# A minibinder interface with a DUF3181 family protein

The target was a DUF3181 family protein from Anthocerotibacteraceae. Its site consisted of largely hydrophobic strands, their adjoining loops and nearby helical residues.

Target sequence: MNLRTRVETLAAALGQDVYLEIARWRLYLADAHLDVPLATQISLLMDDGLVSDAQIDAVLEHILVTLGDGNHQVPLAHFLPTNARRRLNQIVDEALVNHR

Starting binder, 70 residues: MNPLEILDEIVRLAEKVGIKFEDPEELKEFFKFLDEKFDDDDEPLEIFRKNKDAFRKAFEEFIKEKKAQQ

Predicted structure:
Amino acid sequence: MNLRTRVETLAAALGQDVYLEIARWRLYLADAHLDVPLATQISLLMDDGLVSDAQIDAVLEHILVTLGDGNHQVPLAHFLPTNARRRLNQIVDEALVNHR
Amino acid sequence: MNPLEILDEIVRLAEKVGIKFEDPEELKEFFKFLDEKFDDDDEPLEIFRKNKDAFRKAFEEFIKEKKAQQ
């Protein structure tokens, strides 16, 4: 499976089930347009085999949500509640099983 | 307007009046404060676009309440 297809498959799974928590609302990654950026970074990690929690943490800290005129940048990690992070881990583990 | 777009607008209003959030948690807390103060039928962002002093006063009230809880 080439990188483009792996990214597209992973982005669909992440975008559908992983959400940001903002006040009382849940905003899924597809609706936030963060599904492909996240899937791309995780797909690059998958070439090394197992993807650790620390590697995922680093990706979530490096993907920045820009608010305003670019003066306020918030790491994606700050929006993910525990349940969404758990679902993210499950999706990545399932994708690793299918990675050859 | 999704909630991330609402956050973006709050930050843009803050920039116009010279307010800077200390960290992402303060921004999220201020959004929650506004959500609790306004009903679904209210358009607080529209009010604040037209009246920057109202926005500044809302933020001052938020900070006052935040400090009173500490």

All structures and binding outcomes described here were computed predictions, and none was measured.

In the starting model, Pro3, Leu4, Leu7 and Val11 of binder helix 1 covered a surface that included target Ile22, Trp25, Leu27, Val65, Leu67 and Phe79. Asp8, Arg12 and Glu15 of the same helix met the target loop at Gly68 and Asp69. Binder helix 2 ran from target Val74 and His78 to Ala23, Arg24 and Trp25. Each design was made from, and compared with, the best one so far, termed the current lead.

## Charged and polar positions on the two helices

The first design had glutamate in place of Asp35, a helix 2 residue that lay against target Arg24 and Trp25 and formed a salt bridge with the arginine. The edit was predicted to be tolerated, and the starting binder remained the current lead. Glu35 kept the salt bridge and hydrogen-bonded to target Trp25, while binder Leu4 lost contact with target Val65. Either length of acidic side chain apparently suited the arginine.

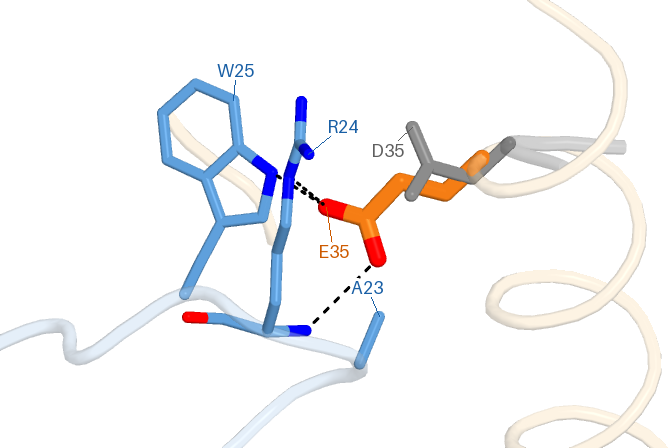
Glutamate (new side chain, orange) in place of Asp35 (old side chain, gray), with target Ala23, Arg24 and Trp25 in blue. Dashes in these pictures mark polar contacts in a single prediction; the description keeps to bonds found in a majority of the models.

The next design combined methionine in place of Asp8 with threonine in place of Pro24. Asp8 had hydrogen-bonded to the backbone of target Gly68, and Pro24, in helix 2, had rested on target Val74. The pair was predicted to be severely damaging. No reliable bound arrangement emerged, and the effects of the two edits could not be separated.

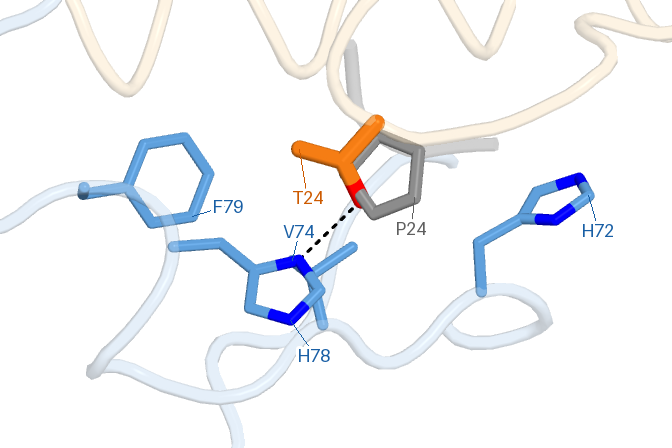
Threonine in place of Pro24, with target His72, Val74, His78 and Phe79.

Aspartate in place of Lys32 reversed the charge of a helix 2 residue that had no consistent target contact. This design was predicted to bind worse and could not be positioned with confidence. The contacts offered no explanation.

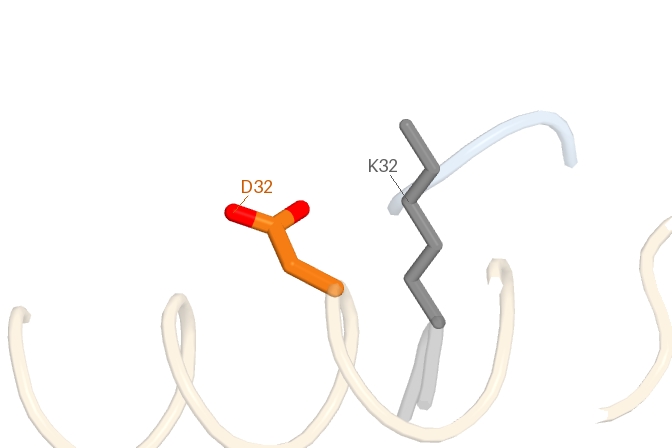
Aspartate in place of Lys32, with no target residue near enough to be drawn.

Lysine in place of Arg12 altered a residue that touched target Gly68, hydrogen-bonded to its backbone and formed a salt bridge with target Asp69. Predicted binding was worse. Lys12 touched both residues but made neither polar interaction, although binder Glu15 gained a hydrogen bond to target His72. The loop probably needed the reach and hydrogen-bonding geometry of arginine as well as its charge.

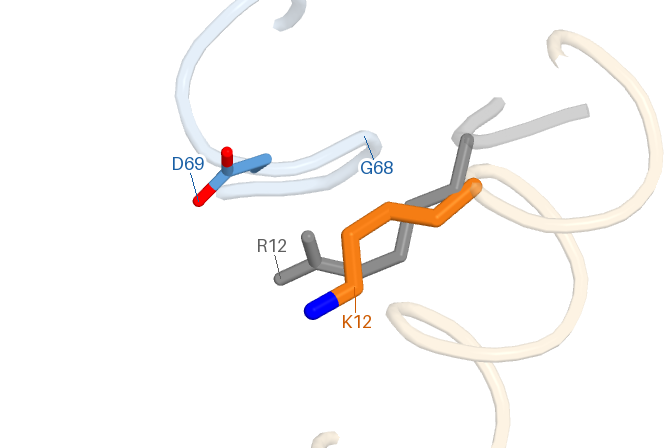
Lysine in place of Arg12, with target Gly68 and Asp69.

## The middle of helix 2 and the flanking target loops

Tyrosine in place of Phe31 added a hydroxyl to the ring that sat against target Ile22, Ala23 and Trp25. The design was predicted to bind about as well as the current lead and was not adopted. Tyr31 still met target Ile22 and Ala23 but no longer Trp25. Binder Pro3, Leu7 and Asp35 also lost their packing against target Leu27, Ile22 and Trp25, respectively, with no evident net cost.

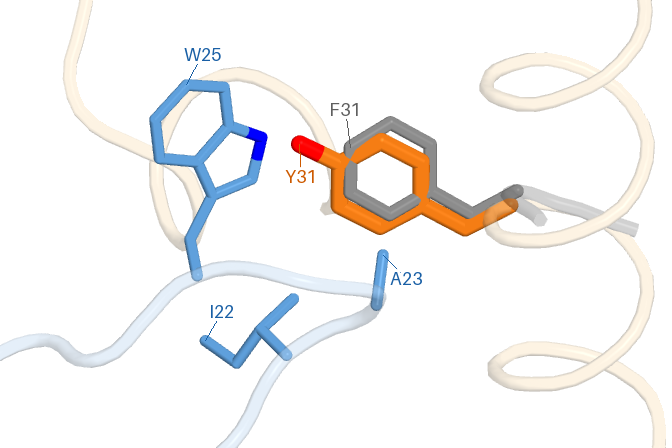
Tyrosine in place of Phe31, with target Ile22, Ala23 and Trp25.

Another design carried asparagine in place of Lys28, which had hydrogen-bonded to the backbone of target His78 and leaned on target Phe79. It was predicted to bind better and became the current lead. Asn28 bonded instead to the backbone of target Ala23, and binder Lys32 came into contact with that alanine. The short amide may have settled helix 2 against this loop.

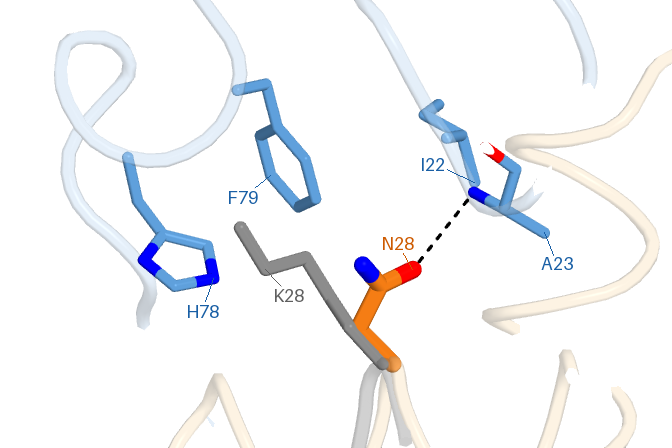
Asparagine in place of Lys28, with target Ile22, Ala23, His78 and Phe79.

On helix 1, histidine in place of Val11 was paired with asparagine in place of Glu15. Val11 had nestled against target Leu67, Gly68 and His72, while Glu15 had touched target Gly68 and bonded to the backbone of Asp69. The design was predicted to bind far worse, and its placement was uncertain. A larger, polar ring may have fitted the valine's space poorly, but neither edit was isolated.

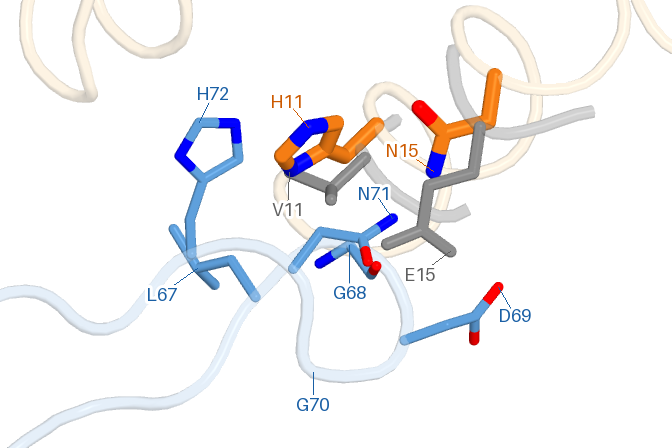
Histidine in place of Val11 and asparagine in place of Glu15, with target Leu67 through His72.

Tyrosine in place of Phe31 was then tried with Asn28 present, where the phenylalanine still contacted target Ile22, Ala23 and Trp25. The edit was predicted to be advantageous and was carried forward. Tyr31 retained all of these partners, and binder Asp35 exchanged its packing against target Trp25 for a hydrogen bond. Asn28 had perhaps positioned the helix to accommodate the hydroxyl, which would explain why the same edit had been neutral earlier.

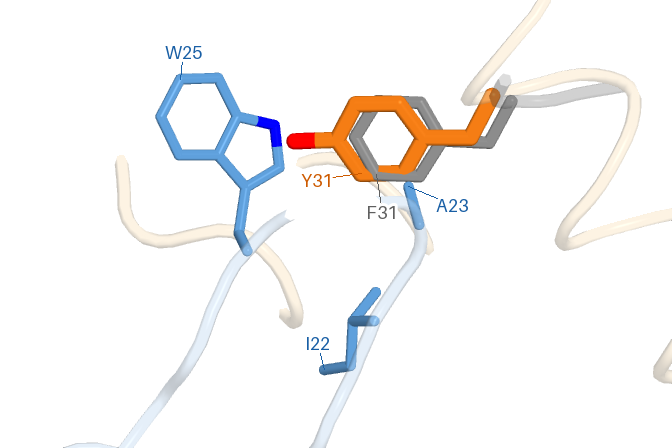
Tyrosine in place of Phe31, beside target Ile22, Ala23 and Trp25.

## Along the face of helix 2

Alanine in place of Glu25 shortened a binder residue that only grazed target His78. The edit was predicted to be damaging. Ala25 had no persistent target contact, and the loss of so marginal an interaction did not readily explain the result.

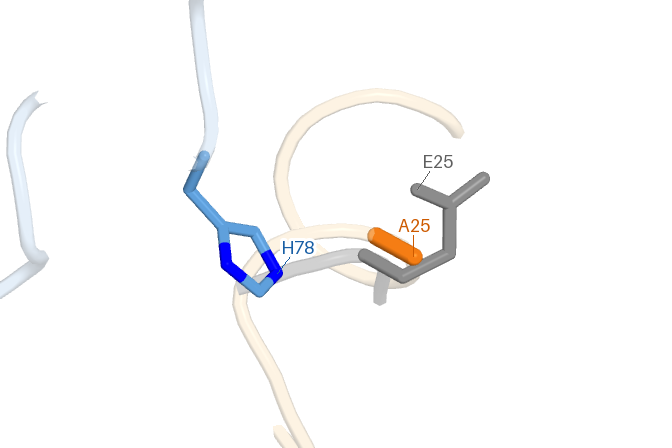
Alanine in place of Glu25, with target His78.

Leucine in place of Asp35 changed the residue that formed a salt bridge with target Arg24 and a hydrogen bond with target Trp25. The resulting design was predicted to bind worse. Leu35 lay against both residues without either polar interaction. Given the earlier tolerance of glutamate, the carboxylate appeared to be the useful feature.

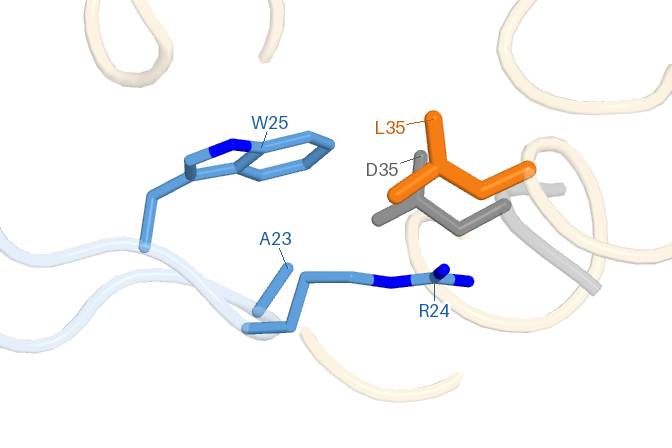
Leucine in place of Asp35, with target Ala23, Arg24 and Trp25.

Isoleucine in place of Tyr31 put a β-branched side chain where the ring had met target Ile22, Ala23 and Trp25. Binding was predicted to be far worse. Ile31 did not reach target Ile22, and the hydrogen bonds from binder Asn28 and Asp35 to target Ala23 and Trp25 disappeared, although binder Ile6 gained contact with the tryptophan. The ring therefore seemed to support its polar neighbors as well as fill space.

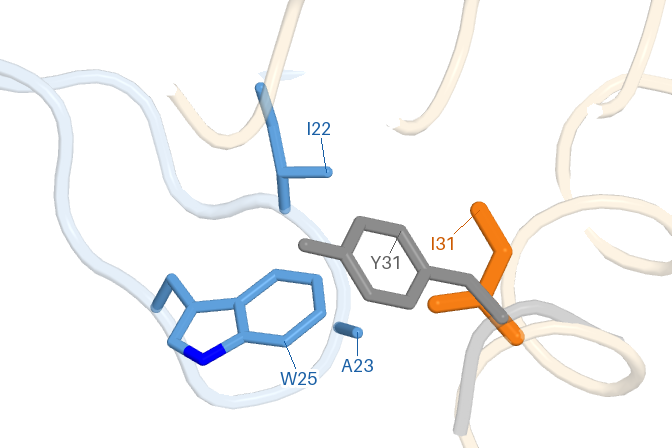
Isoleucine in place of Tyr31, with target Ile22, Ala23 and Trp25.

Leucine in place of Tyr31 presented a differently branched side chain to the same target residues. This design was predicted to bind worse than the current lead. Leu31 also missed target Ile22, and binder Asp35 went from bonding with target Trp25 to simply touching it. The Asn28 hydrogen bond survived, which, with leucine's greater helix propensity, may explain a smaller penalty than that of isoleucine.

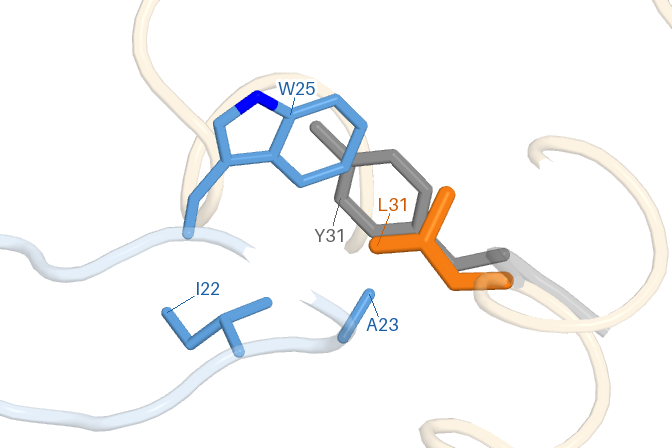
Leucine in place of Tyr31, with target Ile22, Ala23 and Trp25.

## Helix 1 and the target loop at Gly68 and Asp69

Tryptophan in place of Glu15 replaced a residue that touched target Gly68 and bonded to the backbone of target Asp69, close to that residue's negative charge. The edit was predicted to be damaging. Trp15 lay against target Asn71 instead, and binder Arg12 lost its hydrogen bond to target Gly68. The new packing apparently did not make up for the backbone bonds.

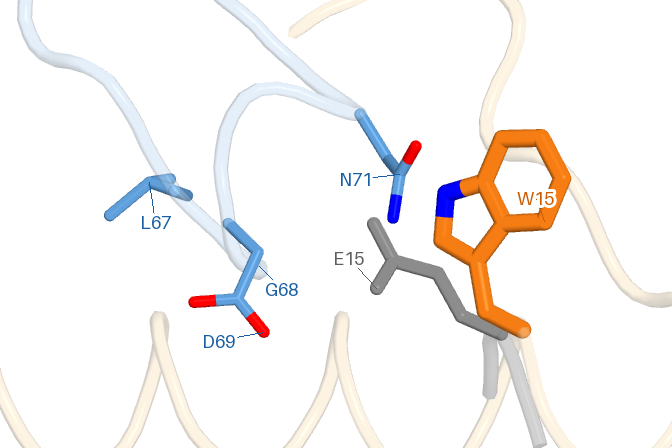
Tryptophan in place of Glu15, with target Leu67, Gly68, Asp69 and Asn71.

With proline in place of Asp8, another hydrogen-bond partner of the target Gly68 backbone, the binder was predicted to bind far worse. No dependable complex was obtained. Proline lacks both the carboxylate and a backbone amide hydrogen, so it may have removed the bond and distorted helix 1.

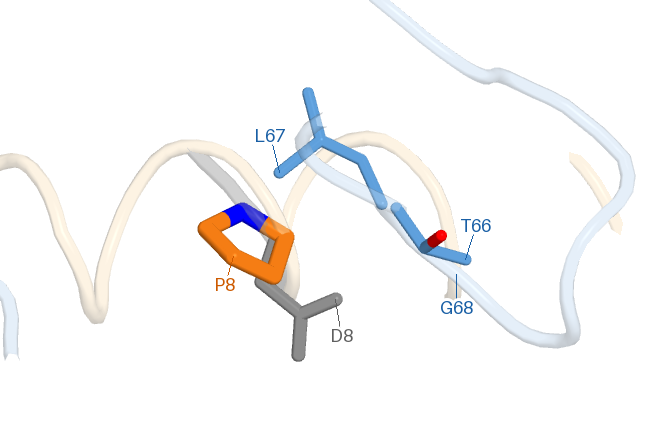
Proline in place of Asp8, laid onto the earlier design's pose, with target Thr66, Leu67 and Gly68.

Tyrosine in place of Asp8 was combined with aspartate in place of Tyr31. The old residues had engaged, respectively, the target Gly68 backbone and the patch at target Ile22, Ala23 and Trp25. The combination was predicted to be highly damaging, and the binding mode was unresolved. A charge against that hydrophobic patch was plausibly unfavorable, though either edit could have been responsible.

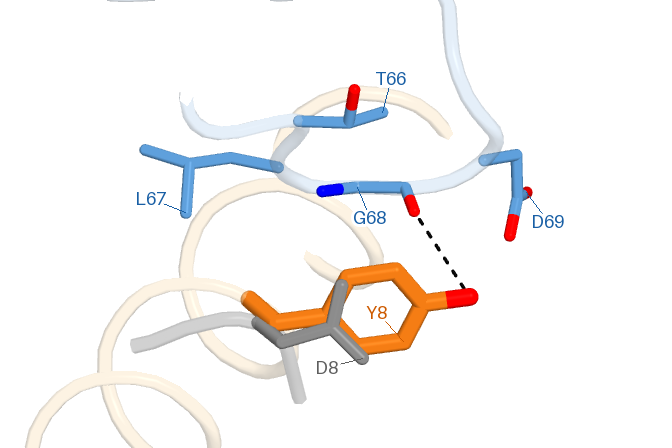
Tyrosine in place of Asp8, with target Thr66, Leu67, Gly68 and Asp69.

A further design had asparagine in place of Glu15, which had contacted target Gly68 and Asp69, and leucine in place of Lys32, which had touched target Ala23. It was predicted to bind worse. Asn15 bonded to the backbone of target Gly68, Leu32 met target Arg24, and binder Asp35 gained packing against target Trp25. However, binder Arg12 and Asn28 lost their bonds to the target backbone, and binder Pro3 left target Leu27. These losses probably outweighed the gains, but could not be assigned to one edit.

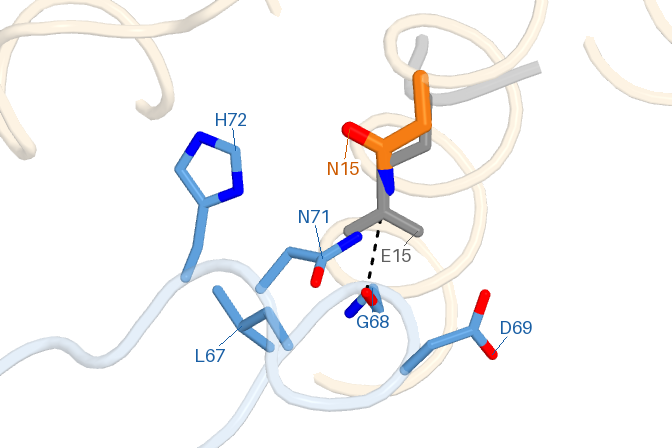
Asparagine in place of Glu15, with target Leu67, Gly68, Asp69, Asn71 and His72.

Lysine in place of Glu15 reversed the charge beside target Asp69, whose backbone the glutamate had bonded. Predicted binding was worse. Like tryptophan, Lys15 settled on target Asn71, and binder Arg12 lost its bond to target Gly68, here gaining packing against target Asp69. The backbone hydrogen bonds seemed to matter more than relief of charge repulsion.

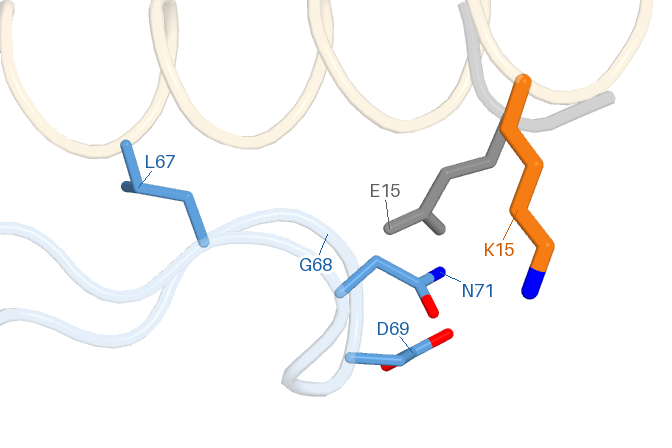
Lysine in place of Glu15, with target Leu67, Gly68, Asp69 and Asn71.

## Helix 2 between target His78 and Ala23

Aspartate in place of Pro24 was introduced together with tyrosine in place of Lys32. In the current lead, Pro24 touched target Val74 and His78, and Lys32 touched target Ala23. The design was predicted to bind better, and both edits were kept. Asp24 stayed against target Val74 and hydrogen-bonded to His78. Tyr32 bonded to the backbone of target Ala23 and lay against Ala23 and Arg24, while binder Asp35 added packing against target Trp25. The new bonds may have secured helix 2 at separate points, although the share of each edit was unknown.

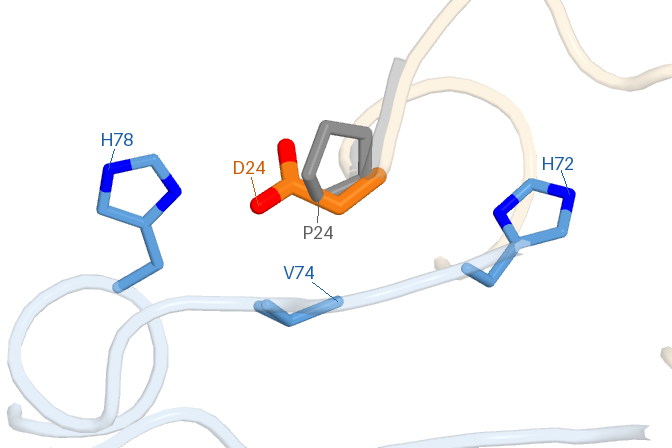
Aspartate in place of Pro24, with target His72, Val74 and His78.

## The whole interface

The best design overall carried Asp24, Asn28, Tyr31 and Tyr32. It was predicted to bind far better than the starting binder, with a confidently modelled interface.

Final sequence: MNPLEILDEIVRLAEKVGIKFEDDEELNEFYYFLDEKFDDDDEPLEIFRKNKDAFRKAFEEFIKEKKAQQ

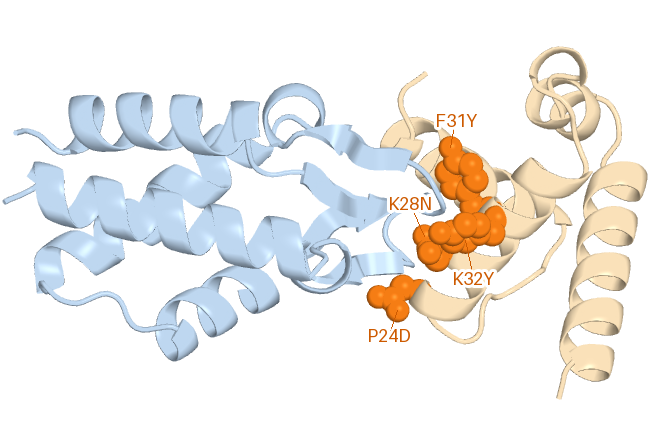
The final complex, with the target in pale blue, the binder in pale orange and the side chains that differ from the start as orange spheres.

On helix 1, the predictions favored keeping Asp8, Arg12 and Glu15 bonded to the target backbone at Gly68 and Asp69. Nonpolar Pro3, Leu4, Leu7 and Val11 covered the target strands, although none was edited alone. On helix 2, the predictions favored a short amide at position 28 for the target Ala23 backbone, an aromatic ring at 31 (preferably tyrosine alongside Asn28) spanning target Ile22 and Trp25, and a carboxylate at 35 for target Arg24. Asp24 and Tyr32 were favored as a pair.

The predictions disfavored aliphatic replacements at binder positions 31 and 35, proline at 8, lysine at 12, alanine at 25 and aspartate at 32. They also argued against trading the backbone hydrogen bond of Glu15 for greater bulk or a seemingly better-matched charge.